Designing a minibinder against a HutD family protein

The target, a HutD family protein from Enterobacterales: MRRVFSLQSLPVSRWRNGGGETREIISFPPDAADFAWRASIATIACDGPFSTFNGVDRTITLLNGSPVLLHGATCEHRLLPEVPWAFAGEWALEASLQGNEPSQDFNVMTRRGEWRAQADVVTEAVVSEHGVAWVLAGKWHIAGDTRLDAQQGAWWVDHTTLLQPDSSDARLLFVRLTRVL

The starting binder, 64 residues long: MMTNFQRVAREFLEILRERNGQNYDFDDSVDEDEFFDSLDYSGMSDDDLEFLEDLRQYMRRQRQ

The site spans target strands bearing V127, L162, Q164 and R176, and loops bearing E124, A125, E129, A143, G144, H159 and T160. The binder meets it with helix 1 (including positions 4 to 19) and helix 3 (including 47 to 61). Substitutions always refer to the binder. Every structure and outcome here is computed, by modelling and comparing interfaces, and none is measured.

1. Should I prioritize R19N, F51T and Y58H when choosing which binders to make? Binder R19 forms a salt bridge with target E129 and a hydrogen bond to T160, F51 rests on target V127, T160 and L162, and Y58 covers target A125, L162 and Q164. No, deprioritize this candidate; predicted binding falls. The new residues hydrogen-bond to E129, the T160 backbone and Q164 respectively, which probably cannot repay the lost charge pair and nonpolar contact.

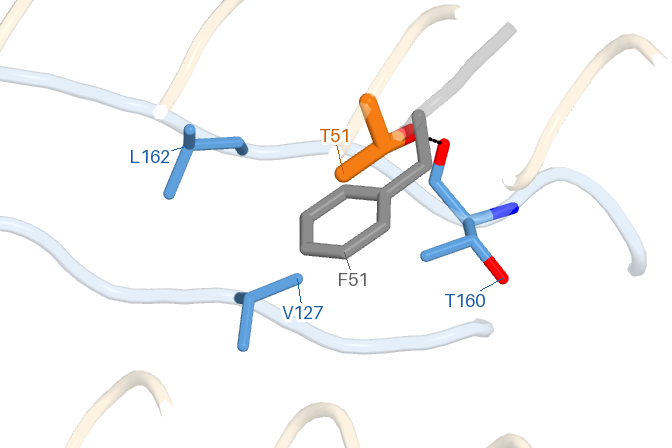
F51T near target V127, T160 and L162, with the old side chain gray, the new one orange and target residues blue. In every panel, a dashed line is a polar contact in that particular model; the discussion ignores those that don't recur across predictions.

2. Is the F12L and R19L candidate a stronger binder? Binder F12 lies against target T160, and R19 links to target E129 and T160. No, it is predicted to be far weaker. No reliable bound arrangement emerges, so contacts cannot explain the result, though leucine cannot form arginine's salt bridge.

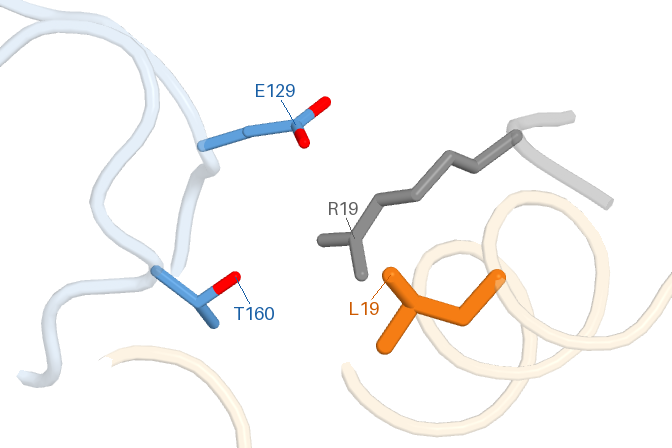
R19L, laid onto the earlier design's pose, beside target E129 and T160.

3. Compared with the running best, does the N4R, F51W and D54Q version have improved binding? Binder N4 grazes target E124, F51 covers target V127, T160 and L162, and D54 touches target A143 and hydrogen-bonds to the G144 backbone. No, predicted binding declines sharply. The binder cannot be placed with confidence. Tryptophan may be too bulky here, but any of the three could be responsible.

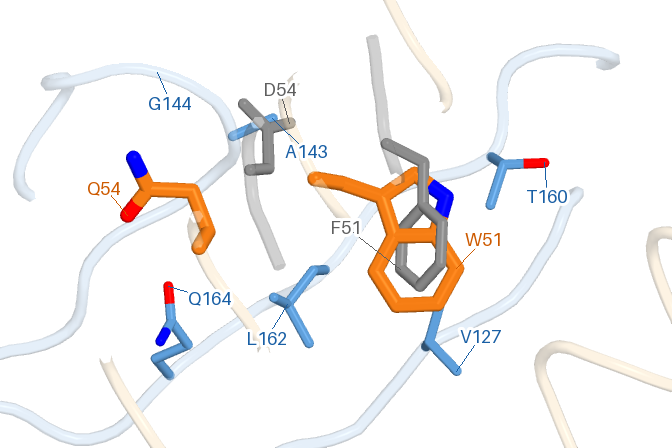
F51W and D54Q among target V127, A143, G144, T160, L162 and Q164.

4. Should I prioritize R7E with F12L? Binder R7 hydrogen-bonds to the backbone of target A125, while F12 meets target T160. No, deprioritize it; predicted binding falls steeply, and the binder's position is uncertain. Glutamate might be repelled by nearby target E124, although F12L, shared with candidate 2, is equally suspect.

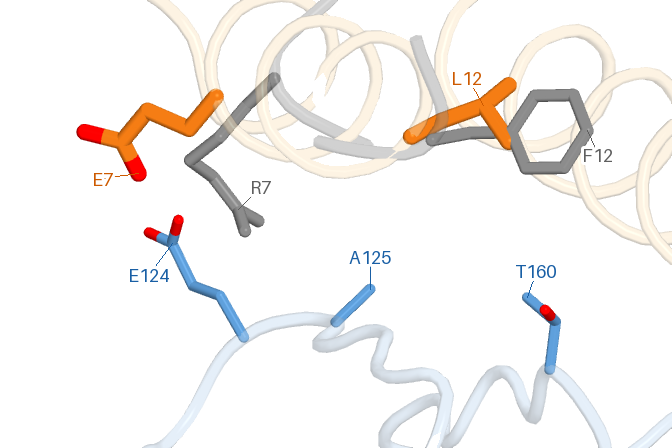
R7E and F12L with target E124, A125 and T160.

5. Is the E11D and I15K candidate a stronger binder? Binder E11 lies on target V127 and pairs with R176, and I15 leans on target S128 and E129. No, it is expected to be much weaker, with no dependable complex to inspect. Aspartate may be too short to do glutamate's job, and lysine may pack less well than isoleucine.

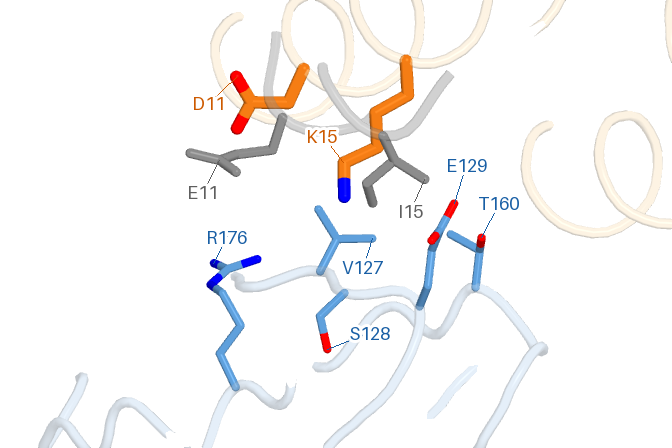
I15K and E11D near target V127, S128, E129, T160 and R176.

6. Could you tell me if D47N with Q57E improves on the running best? Binder D47 touches and hydrogen-bonds to target H159, while Q57 only brushes target G144. Yes, predicted binding improves, and both substitutions are carried forward. N47 keeps the H159 contacts and adds a hydrogen bond to the backbone of target D158, while E57 makes no lasting contact. A neutral amide plausibly suits this acidic neighbor better, though the two changes are not tested separately.

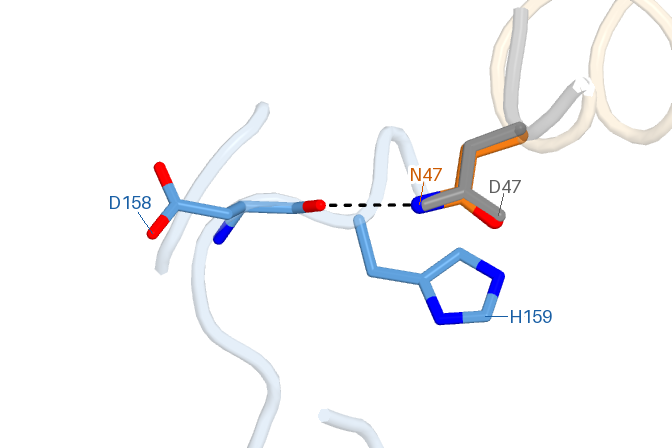
D47N beside target D158 and H159.

7. Should I prioritize making the N4Q, D37E and D54L candidate? Binder N4 rests on target E124, D37 in helix 2 has no steady partner on the target, and D54 meets target A143 and G144. There is no particular reason to; predicted binding is about unchanged, and the running best stays. Q4 adds a hydrogen bond to the target A125 backbone, and L54 lies against A143 and G144. Losses elsewhere may offset this, as binder V8, E11 and N47 part from target L162, V127 and D158 respectively.

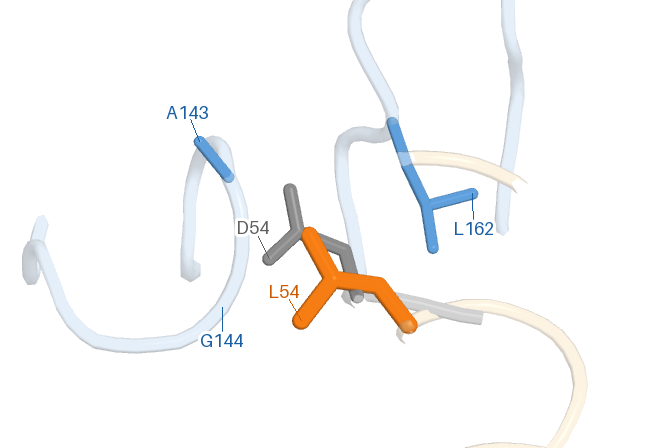
D54L with target A143, G144 and L162.

8. Is the N4F, D54T and Y58A candidate a stronger binder? Binder N4 touches target E124, D54 meets target A143 and G144, and Y58 spans target A125, L162 and Q164. No, it is modelled as far weaker. F4 reaches A125 and T54 touches A143 and L162, but A58 scarcely reaches Q164, and binder V8 loses A125. Removing the broad tyrosine ring is a likely cause.

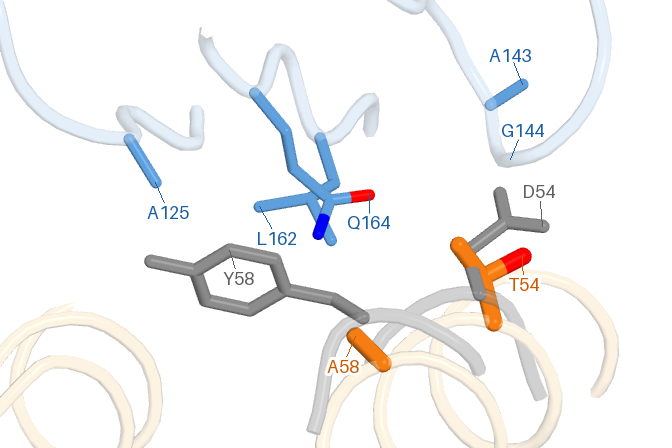
D54T and Y58A among target A125, A143, G144, L162 and Q164.

9. Against the running best, does the R7V, R19Q and D54Y version bind better? Binder R7 now forms a salt bridge with target E124, R19 links to target E129 and T160, and D54 meets target A143 and G144. No, predicted binding declines greatly, leaving no trustworthy placement. Removing two positive charges that face glutamates could explain it, as could crowding by the tyrosine.

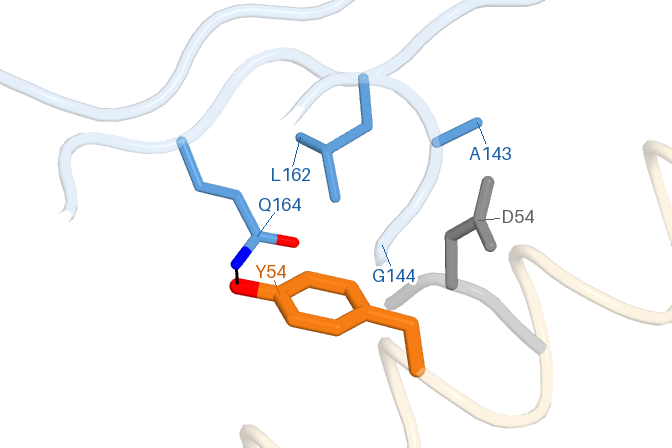
D54Y near target A143, G144, L162 and Q164.

10. Should I prioritize E11P with D54R? Binder E11 engages target V127 and R176, and D54 sits against the target's A143 and G144 loop. No, deprioritize it; computed binding drops a long way, and how the chains meet is unresolved. Proline removes the salt bridge and probably distorts helix 1, so the arginine's own effect is unclear.

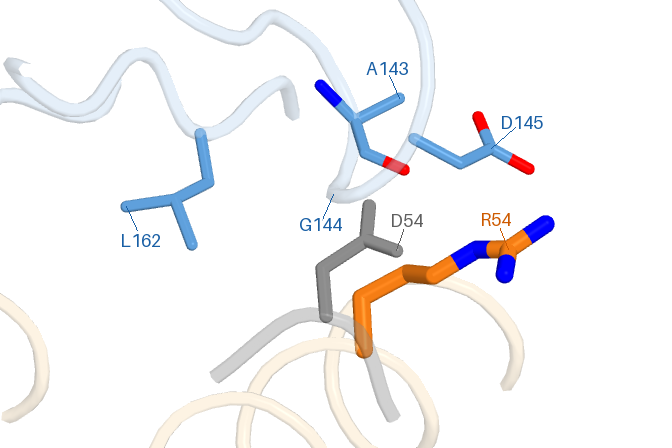
D54R beside target A143, G144, D145 and L162.

11. Is the F51M and Y58F candidate a stronger binder? Binder F51 covers target V127, T160 and L162, and Y58 covers target A125, L162 and Q164. No, it is predicted to be weaker. M51 keeps the same partners, but F58 retains only Q164. Binder L55 gains target L162, while binder N47 and E50 lose hydrogen bonds to target D158 and H159. The tyrosine hydroxyl may help seat its ring, though this pair cannot establish that.

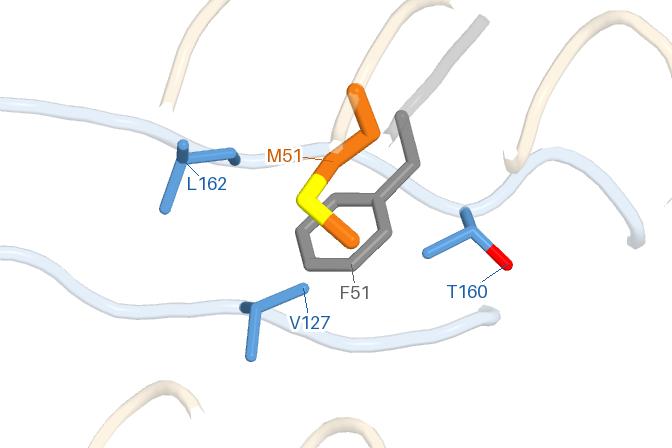
F51M against target V127, T160 and L162.

12. Could you tell me if D48L with R61T binds better than the running best? Binder D48 hydrogen-bonds to target T160, and R61 to target Q164. No, predicted binding declines severely. L48 rests on T160, T61 has no stable target contact, and binder F12 and R19 both lose T160. Threonine is probably too short to replace arginine, and the rearrangement around T160 may add to the cost.

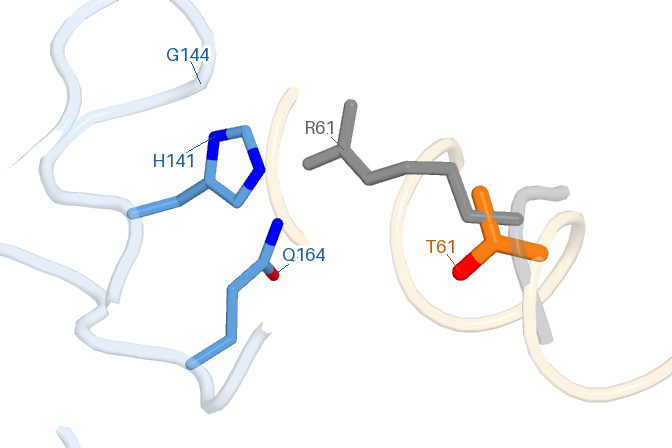
R61T with target H141, G144 and Q164.

13. Should I prioritize N4Q with V8L? Binder N4 touches target E124, and V8 sits on target A125, V127 and L162. Yes, prioritize it; predicted binding rises, and both substitutions join the running best. Q4 hydrogen-bonds to the A125 backbone, while L8 keeps valine's partners and adds target V126. Since N4Q also appears in the neutral candidate 7, leucine's fuller coverage may matter more, but neither change is isolated.

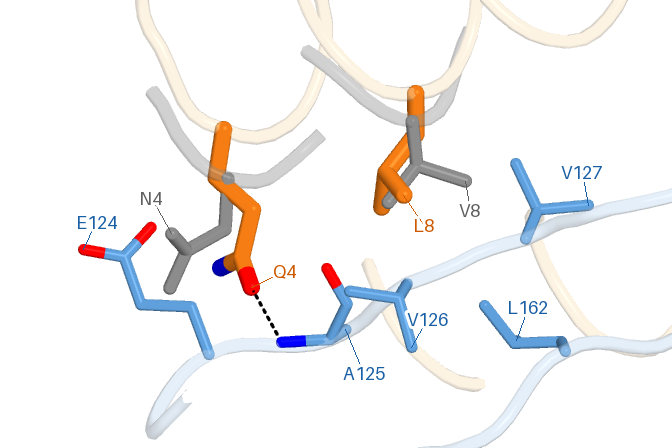
V8L and N4Q along target E124, A125, V126, V127 and L162.

14. Is the D48L, F51M and D54L candidate a stronger binder? Binder D48 hydrogen-bonds to target T160, F51 covers target V127, T160 and L162, and D54 touches target A143. Yes, it is predicted to be stronger, and all three are carried forward. M51 reaches target A143, T160, T161 and L162, L54 covers A143 and G144, and L48 only skims T160. Binder F12 shifts from T160 to V127. Each substitution appears earlier in a candidate that brings no gain, so the benefit may depend on these nonpolar side chains settling together, or on the absence of their earlier companions.

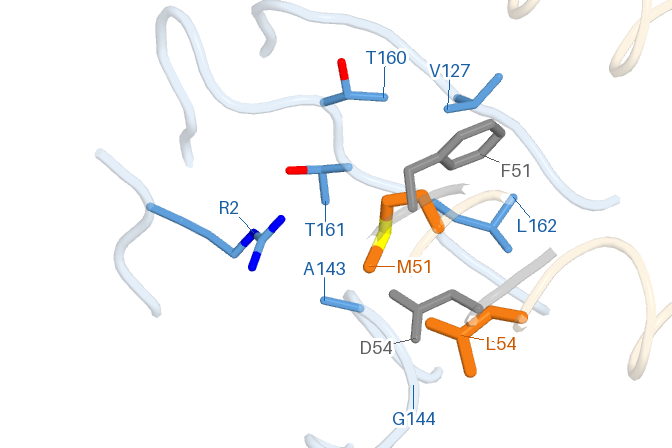
F51M and D54L among target R2, V127, A143, G144, T160, T161 and L162.

15. Compared with the running best, does the L8F, E11I and R19E version have improved binding? Binder L8 spans target A125 to V127, E11 engages target V127 and R176, and R19 pairs with target E129 while lying near R179. No, predicted binding declines heavily. F8 touches only A125, I11 keeps V127 without the salt bridge, and E19 merely grazes target T160. Losing both charge pairs probably hurts, and the rigid ring may fit less well than leucine.

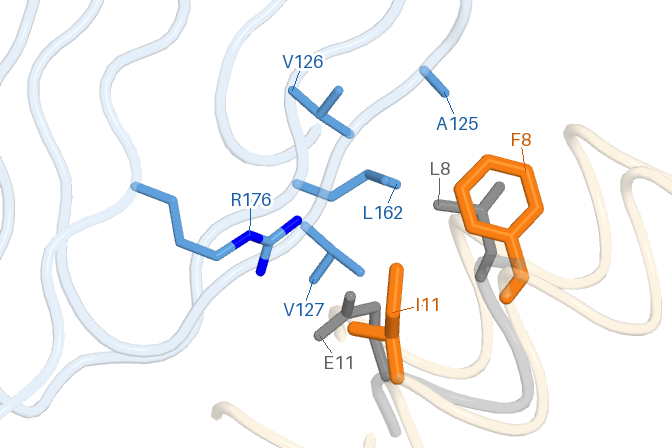
L8F and E11I near target A125, V126, V127, L162 and R176.

The best design overall is candidate 14, carrying N4Q, V8L, D47N, D48L, F51M, D54L and Q57E. It is predicted to bind far better than the start, with a confidently modelled interface.

Its sequence: MMTQFQRLAREFLEILRERNGQNYDFDDSVDEDEFFDSLDYSGMSDNLLEMLELLREYMRRQRQ

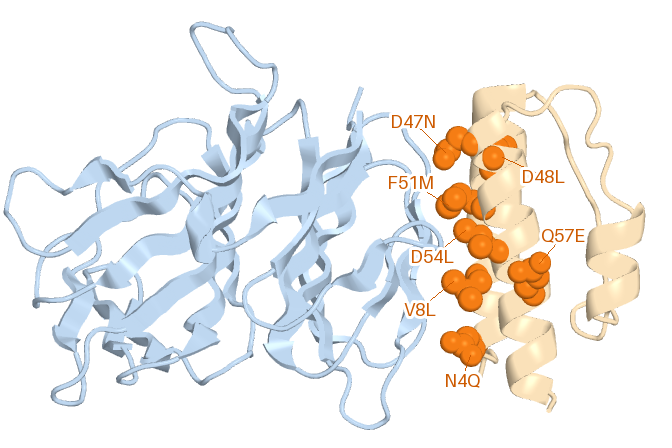
The whole final complex, with the target pale blue, the binder pale orange and side chains that differ from the start as orange spheres.

What does this target want from a binder? The predictions favor a nonpolar center edged by complementary charges, although substitutions always come in groups, so each position's role is inferred. On binder helix 1, they favor leucine at 8 and phenylalanine at 12 over target A125 to V127, isoleucine at 15 against target E129 and T160, and glutamine at 4 bonding to the A125 backbone. Binder R7, E11 and R19 supply the charges, pairing with target E124, R176 and E129 respectively.

On helix 3, the predictions favor a neutral amide at 47 beside target H159, flexible nonpolar methionine at 51 with leucine at 54 toward target A143, and tyrosine at 58 across target A125 and Q164. Binder L48 and E57 make little direct contact. The predictions argue against breaking the helix 1 salt bridges, putting proline in that helix, replacing F12 or Y58, shortening R61, or introducing larger aromatic side chains at 8, 51 or 54.